Antibody Fv variants against ribonuclease HI

The Fv covers a surface of bacterial ribonuclease HI formed by two helical stretches and the loop after each, where leucine and isoleucine side chains lie among polar and charged ones. All structures and outcomes described here are model predictions, and none has been tested by experiment.

Target sequence: MSQDLEIFTDGACSGNPGPAGIGVVINRDGKRLKEISRSIGEATNNIAEYSALICALQEALIFKANRLNVFMDSELICKQIAGSYKVKNEKLKPLFDQVKQLLRGFENVNIQHVLRAKNKEADKLATAAVKRKKQVM

Starting Fv: VH: EVQLVQSGAEVKKPGSSVKVSCKASGYTPRVLQYSWVRQAPGQGLEWMGEIDPKFDTTYYAQKFQGRVTITADESTSTAYMELSSLRSEDTAVYYCARTKRGVIQALSYWGQGTLVTVSS VL: NFMLTQPHSVSESPGKTVTISCTRSSGSSGRLIVQWYQQRPGSAPTTVIYRNSFRASGVPDRFSGSIDSSSNSASLTISGLKTEDEADYYCQSYDFTLLATVFGGGTKLTVL

The two are predicted to dock like this:
């Protein structure tokens, strides 16, 4: 068994802000371990993207893995996490801080920006969540 | 293996402050933040706050905000917790603890504890 | 802040199995991630279980941890109880919204 997880995340909104959803795909050795499609209510695109990453990292804590390879279609977030961009937005700062804490739960985390065409499964899961009516839990 | 050695027991008067030290030794590259946890006699564990010395970032429990200051000195591998405006209910054993990369959010290493007694 | 609720005490005979529960208060988002600590009188706590189900180094496999998502709770299970298992047990989680560590109230385990 590889000690690596491959993770794809995406956030989607109908409007900005608007109804939002997240999509997460977790693979190991090319095999699907988990899919998440979840509505998060009203949000901006950036909040939805951070929320997807937070959800993915929280789920990854349960698997026995040393390394994460995370792929997402948000250049802004990738650069903020890498330290190239400061997080000045008051609403994004708490989400950035949550990500920083979650990243410390793993030996190695590589977060890469990928084009939307390479993130289709996570995009479909996020988009489906935006369209889905909220269910009573 | 990482060891955490804390300063000795203290007796304090109400209204004063106490500063407890926690010196880390051993292999440290995978050991991250310092956390402070206290335990009053016969009571449970209560988280006070933490510091990430790499980024000099602190987080405090709401209950202690304004009374607790946590610092670290990387050159001496020592963390400090100072609690001000002491009251009798602050009598407790104060523990430092450290997290380990890969098991973050878990307090993997614990100091021996420092008894602080607040009495007139 | 969310809260973690544990029973105040549990007891069981040597050789038997005991389960200690830890329930997170409602209103929290995200997956429940729980650590378990053992504390003997006069000693610092030591880690038994981390990240729900992983045993810390040196912990016997008769200690196990689990999560029940439907009841928003975690359990520490100790099988084949021995007298040396008599201790206080704490669950702990992390509130990623408030960036704060949360402990349960502790459970005194008595082995009769």
């Amino acid at each position: 068994m590889s000690q690596d997880l491959e993770i794809f995340t995406d956030g989607a909104c109908s409007g900005n802000p608007g109804p939002a959803g997240i999509g997460v795909v977790i693979n190991r050795d090319g095999k699907r371990l988990k899919e998440i499609s979840r509505s998060i209510g009203e949000a901006t695109n950036n909040i939805a993207e951070y929320s997807a990453l937070i959800c993915a990292l929280q789920e990854a804590l349960i698997f026995k893995a040393n390394r994460l390879n995370v792929f997402m279609d948000s250049e802004l977030i990738c650069k903020q996490i890498a330290g190239s961009y400061k997080v000045k937005n008051e609403k994004l700062k708490p989400l950035f801080d949550q990500v920083k804490q979650l990243l410390r739960g793993f030996e190695n985390v590589n977060i890469q920006h990928v084009l939307r065409a390479k993130n289709k499964e996570a995009d479909k899961l996020a988009t489906a969540a935006v369209k889905r009516k909220k269910q009573v839990m | 293996e990482v060891q955490l050695v804390q300063s000795g027991a203290e007796v304090k008067k109400p209204g004063s402050s106490v500063k407890v030290s926690c010196k880390a030794s051993g292999y440290t590259p995978r050991v991250l933040q310092y956390s402070w946890v206290r335990q009053a006699p016969g009571q449970g564990l209560e988280w006070m706050g933490e510091i990430d010395p790499k980024f000099d970032t602190t987080y405090y429990a709401q209950k202690f905000q304004g009374r607790v200051t946590i610092t670290a000195d990387e050159s001496t591998s020592t963390a400090y917790m100072e609690l001000s405006s002491l009251r009798s209910e602050d009598t407790a054993v104060y523990y430092c603890a450290r997290t380990k990369r890969g098991v973050i959010q878990a307090l993997s290493y614990w100091g021996q504890g420092t008894l602080v007694t607040v009495s007139s | 802040n969310f809260m973690l609720t544990q029973p105040h005490s549990v007891s069981e005979s040597p050789g038997k199995t005991v389960t200690i529960s830890c329930t997170r208060s409602s209103g929290s988002s995200g997956r429940l991630i729980v650590q378990w600590y053992q504390q003997r009188p006069g000693s610092a706590p030591t880690t038994v279980i981390y990240r729900n189900s992983f045993r810390a180094s040196g912990v016997p496999d008769r200690f196990s941890g689990s999560i029940d998502s439907s009841s928003n709770s975690a359990s520490l299970t100790i099988s084949g109880l021995k007298t040396e298992d008599e201790a206080d047990y704490y669950c702990q989680s992390y509130d990623f919204t408030l960036l704060a560590t949360v402990f349960g109230g502790g459970t005194k385990l008595t082995v009769l």

Numbering is sequential along each chain. Binder residues are marked VH or VL, and unmarked residues belong to the target. Each candidate is made from the parent sequence, meaning the best design up to that point.

Candidate 1. VL F96H replaces a CDR-L3 phenylalanine that rests against Q101 and L102. The variant is predicted to bind the target less strongly than the parent sequence. It cannot be placed reliably on the target, so the histidine's contacts are unknown. A smaller, more polar ring is probably a poorer partner for the hydrophobic L102.

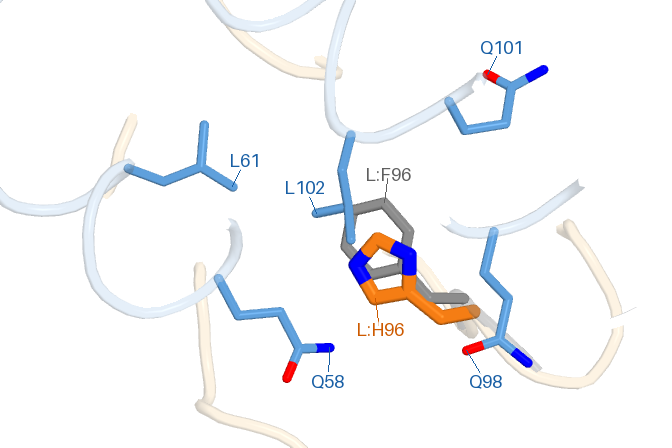
VL F96H laid onto the parent's pose near Q101 and L102, with the old side chain gray, the new one orange and target residues blue. The close-ups each come from a single predicted structure, whose polar contacts are dashed; the description keeps to bonds found in a majority of the models.

Candidate 2. VL R51E reverses the charge of a CDR-L2 arginine that lies against L61 and hydrogen-bonds to its backbone. Computed affinity is lower than that of the parent sequence, and the binding geometry is uncertain. Glutamate cannot donate a hydrogen bond to a backbone carbonyl as arginine can, which may account for the loss.

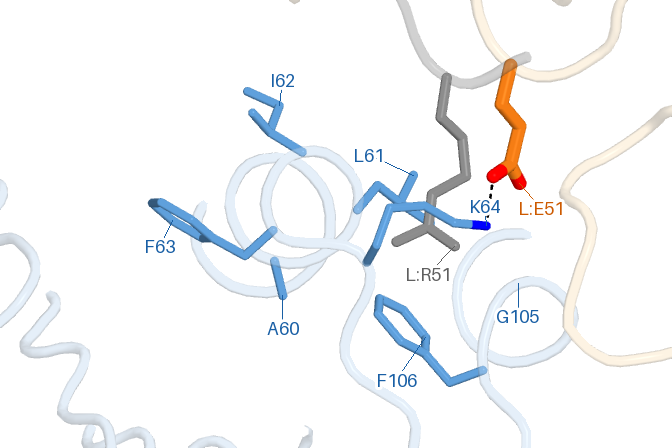
VL R51E with target residues including L61, I62, F63 and K64.

Candidate 3. VH L32D and VL R51F/T97N come together. VH L32 in CDR-H1 grazes R104, VL T97 in CDR-L3 grazes Q98, and VL R51 holds L61. The mutations are expected to make the Fv a less potent binder. No dependable pose emerges. Losing the arginine's hydrogen bond is a plausible cause, but the three effects cannot be separated.

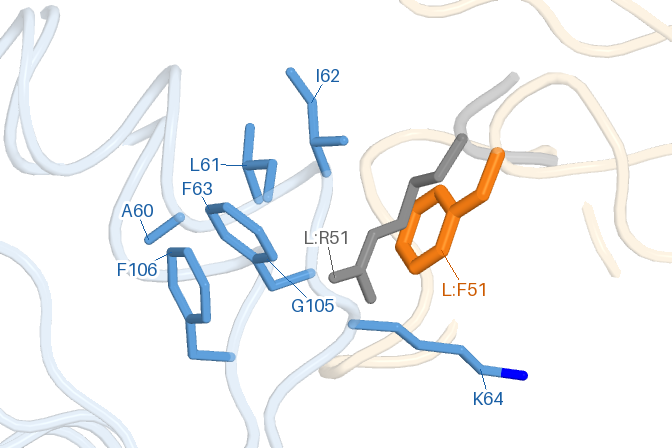
VL R51F with target residues including L61, I62 and F63.

Candidate 4. VL R31P replaces a CDR-L1 arginine that contacts E59 and I62, forms a salt bridge with E59 and sits near the positively charged K34. The variant is modelled to bind more strongly than the parent sequence and takes its place. Proline fits against Q58, E59 and I62. Elsewhere, VH Q33 gains a hydrogen bond to Q101, and the backbone of VH G102 bonds to that of R104. Relief of the repulsion from K34, perhaps with a stiffer loop, seems to outweigh the lost salt bridge.

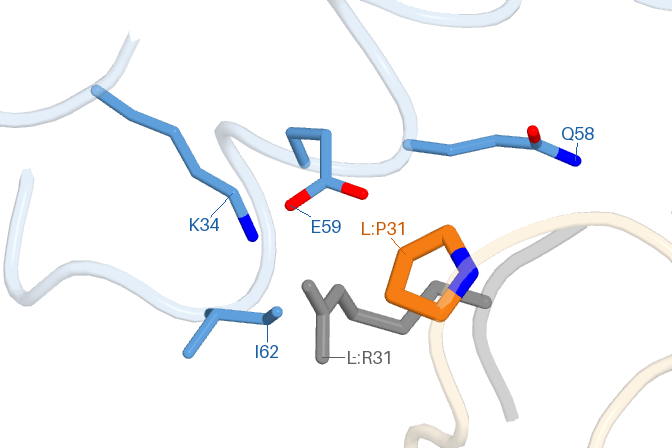
VL R31P with target residues K34, Q58, E59 and I62.

Candidate 5. VL R51Y puts tyrosine in place of the arginine bonded to the L61 backbone. Predicted affinity is lower than for the parent sequence, and the new contacts are unresolved. Tyrosine can donate a hydrogen bond, but one hydroxyl on a rigid ring probably cannot stand in for several donors on a flexible chain.

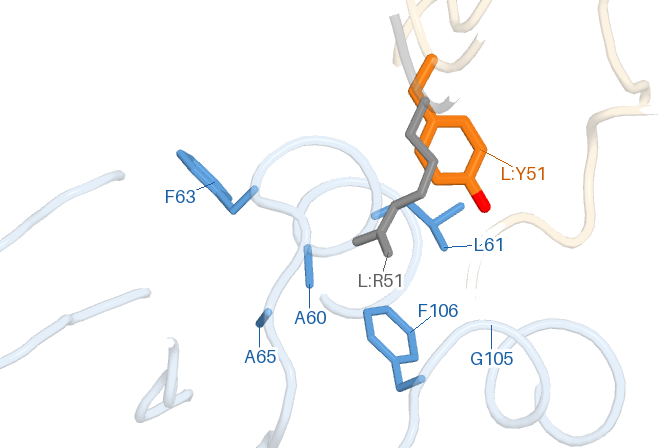
VL R51Y with target residues including L61, F63 and A65.

Candidate 6. VH T28D adds a negative charge in CDR-H1, where the threonine has no lasting contact with the target. The mutation is predicted to leave the Fv less potent at binding. The model settles on no clear pose, and the contacts do not explain the result.

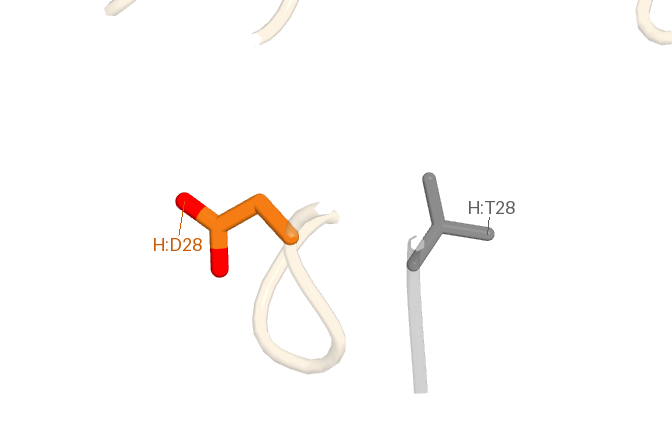
VH T28D, with no target residue near enough to be drawn.

Candidate 7. VH D52K replaces the CDR-H2 aspartate that lies against R104 and forms a salt bridge with it. The variant is expected to bind far less strongly than the parent sequence. Its placement is uncertain, but the likely cause is electrostatic: lysine removes the salt bridge and would set a positive charge beside the target's arginine.

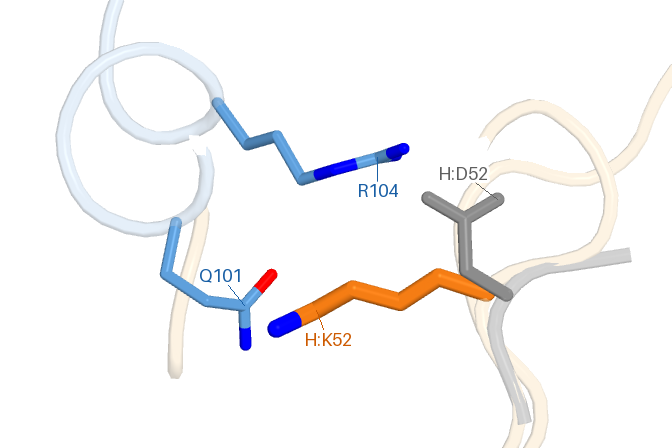
VH D52K laid onto the parent's pose, with Q101 and R104.

Candidate 8. VH D52E/G102T/Q105M lengthens the acid paired with R104 and alters two CDR-H3 residues. VH G102 shares a backbone hydrogen bond with R104, while VH Q105 only brushes L61 and Q101. Computed affinity is far below that of the parent sequence, with no trustworthy pose. Glutamate may misalign the salt bridge, or threonine may disturb a backbone shape that glycine allows, but no single mutation can be blamed.

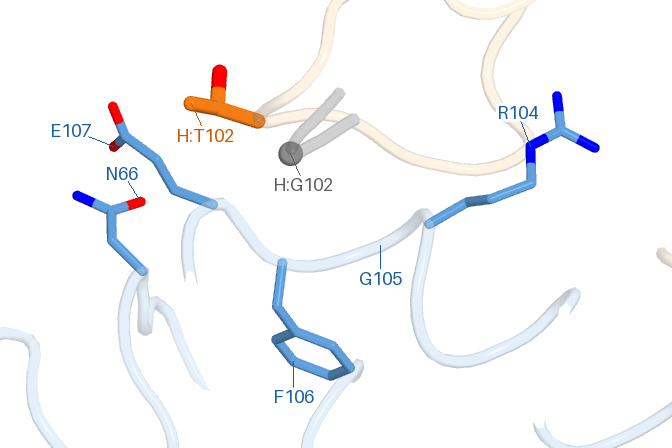
VH G102T with target residues N66, R104, G105, F106 and E107.

Candidate 9. VH Q105W places a large aromatic ring in CDR-H3, where glutamine makes light contact with L61 and Q101. In the prediction, this renders the Fv a less potent binder. The tryptophan's contacts cannot be assigned. It may simply be too bulky, since light contact need not mean spare room.

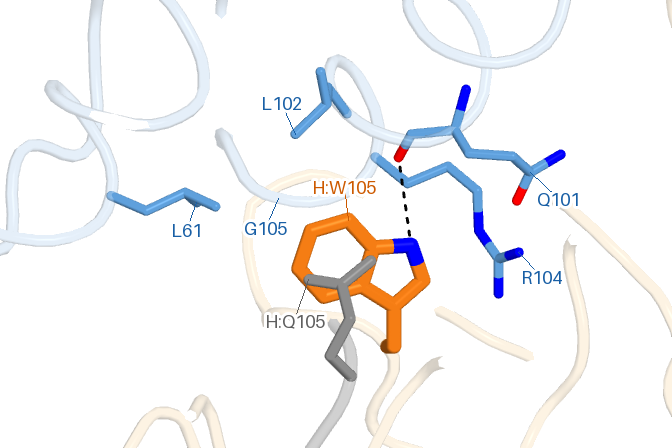
VH Q105W with target residues including L61, Q101 and R104.

Candidate 10. VH D52W exchanges the acidic partner of R104 for tryptophan. The variant is modelled to bind less strongly than the parent sequence and has no well-defined pose. Aromatic rings can stack on arginine, but here that apparently does not make up for the salt bridge. The penalty is smaller than with lysine, consistent with losing an attraction without adding a repulsion.

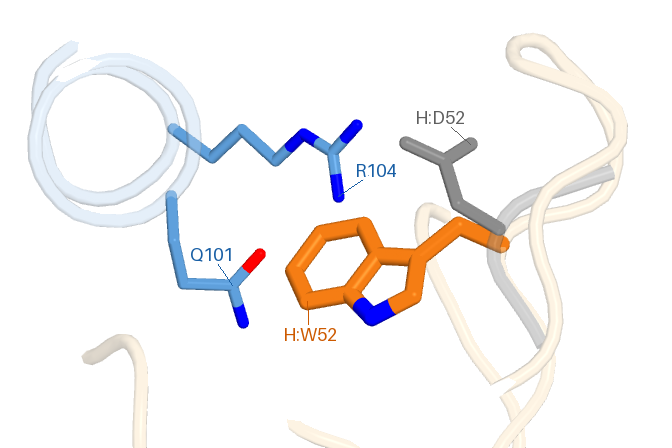
VH D52W with target residues Q101 and R104.

Candidate 11. VL R51A cuts the side chain that contacts L61 and bonds to its backbone down to a methyl group. Predicted affinity is far lower than that of the parent sequence. No reliable geometry is available, but alanine presumably gives up both the hydrogen bond and the packing that larger replacements might partly retain.

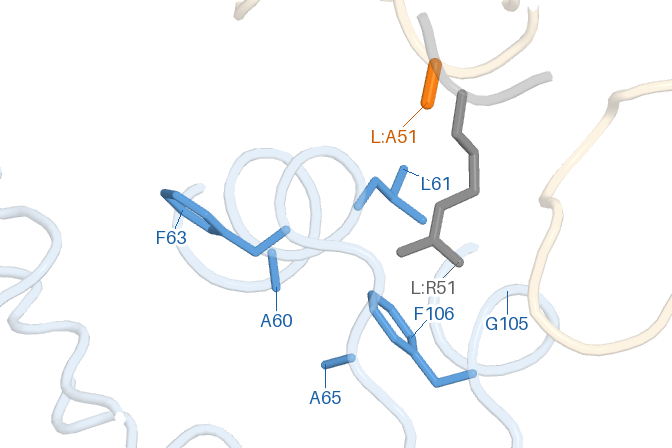
VL R51A with target residues including L61, F63 and A65.

Candidate 12. VH T28D/F55S/I104G changes all three VH loops. VH T28 has no stable target contact, VH F55 in CDR-H2 leans on R104, and VH I104 in CDR-H3 lies against R104 and G105. Together the mutations are predicted to make the Fv a far more potent binder, and this becomes the parent sequence. None of the new residues holds a steady contact, and the Fv shifts on the target. VH Q33 switches its hydrogen bond from Q101 to R104, and VH Y59 bonds to Q101. VH R30 loses its salt bridge with E107, while VH R101 leaves E107 and sits near the like-charged R104. Removing bulk around R104 may let the loops settle better. VH T28D was unfavorable alone, but its role in this combination is unknown, as is the share of either other mutation.

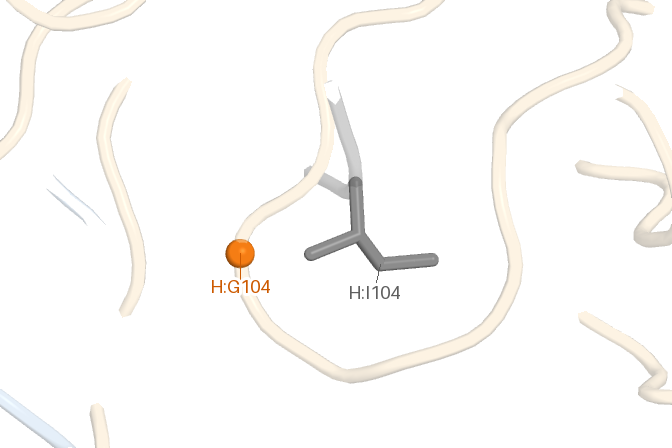
VH I104G with the earlier binder laid onto the new pose and no target residue near enough to be drawn.

Candidate 13. VH Y59F is combined with VL I33M/R51M. VH Y59 in CDR-H2 hydrogen-bonds to Q101. VL I33 in CDR-L1 and VL R51 both contact L61 and I62, and the arginine bonds to the backbones of L61 and F63. Modelled affinity is lower than for the parent sequence. In a shifted pose, VH F59 touches Q101, VL M33 touches L61 and I62, and VL M51 touches L61, all without hydrogen bonds. VH R30 regains E107, VH L32 meets R104 and VH Q33 bonds to Q101, while VH R101 leaves R104 and VL F96 leaves Q58. The lost backbone bonds are a likely cost, in line with the other VL R51 variants, though this candidate does not isolate them.

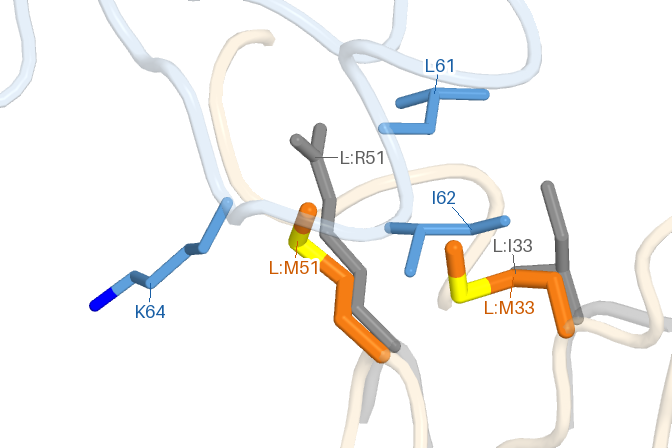
VL I33M/R51M with the earlier binder laid onto the new pose, beside L61, I62 and K64.

Candidate 14. VH R101K replaces a CDR-H3 arginine that presses against R104, bringing two positive charges close together. The variant is predicted to bind more strongly than the parent sequence and is carried forward. The pose shifts, and lysine only skims R104, G105, F106 and E107. VH R30 recovers its salt bridge with E107, and VH L32 and VH Q33 close against R104. VH Y59 loses its bond to Q101, and VL I33 and VL R51 lose contact with I62. Lysine keeps the charge, so the benefit probably comes from a smaller group that no longer crowds R104.

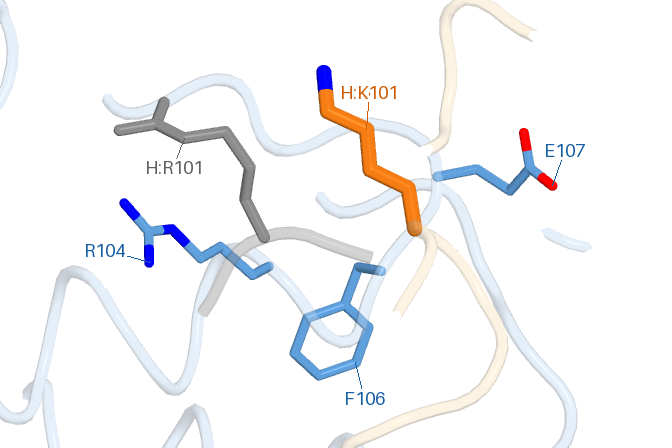
VH R101K with the earlier binder laid onto the new pose, beside R104, F106 and E107.

Candidate 15. VH Q33N shortens by one methylene the CDR-H1 glutamine that lies against R104 and hydrogen-bonds to it. Computed affinity is far lower than that of the parent sequence, and the pose is uncertain. Because the amide group is retained, the loss suggests that reach and geometry matter here.

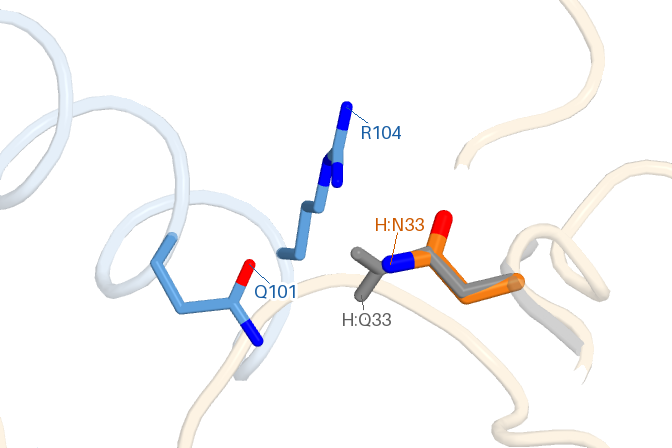
VH Q33N laid onto the parent's pose, with Q101 and R104.

The best design overall is candidate 14, which carries VH T28D/F55S/R101K/I104G and VL R31P. It is predicted to bind far more strongly than the starting Fv, and its interface is modelled with confidence.

Final Fv: VH: EVQLVQSGAEVKKPGSSVKVSCKASGYDPRVLQYSWVRQAPGQGLEWMGEIDPKSDTTYYAQKFQGRVTITADESTSTAYMELSSLRSEDTAVYYCARTKKGVGQALSYWGQGTLVTVSS VL: NFMLTQPHSVSESPGKTVTISCTRSSGSSGPLIVQWYQQRPGSAPTTVIYRNSFRASGVPDRFSGSIDSSSNSASLTISGLKTEDEADYYCQSYDFTLLATVFGGGTKLTVL

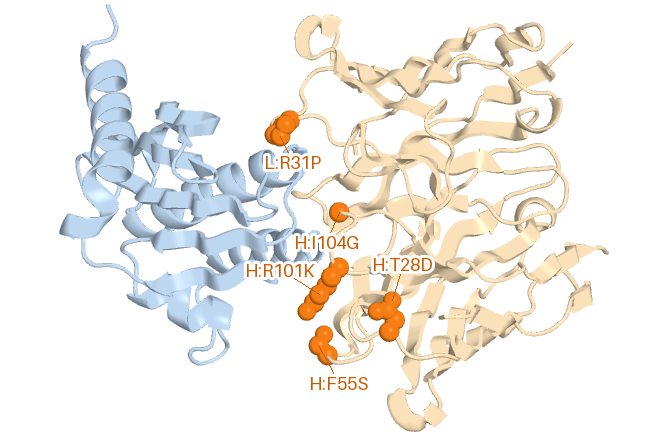
The whole final complex, with the target pale blue, the binder pale orange and side chains that differ from the start as orange spheres.

The predictions favor a binder with two polar anchors. One surrounds R104, with aspartate at VH 52 for the salt bridge and glutamine at VH 33 for a hydrogen bond, supported by packing from VH L32. The other is arginine at VL 51, which in the final model bonds to N66 and to the backbones of L61, F63 and A65. Every candidate that replaces VH D52, VH Q33 or VL R51 is predicted to bind more weakly.

Along the helices, the models favor largely nonpolar contacts: proline at VL 31 against Q58 and I62, and phenylalanine at VL 96 against Q101 and L102. In CDR-H3 the main chain does much of the work, with VH G102, VH V103 and VH G104 all bonding to the backbone of G105, while glutamine at VH 105 bonds to the backbone of Q101. Further contacts, not tested individually, pair VH R30 with E107, VL I33 with L61, VL F54 with K64, and VL Y94 and VL L99 with Q101.

The predictions also favor lysine over arginine at VH 101 and small residues at VH 55 and VH 104, although the latter evidence comes only from a combined mutation. They argue against positive charge pressed close to R104 or K34, a bulky ring at VH 105, and any shortening or loss of the polar side chains that form the anchors.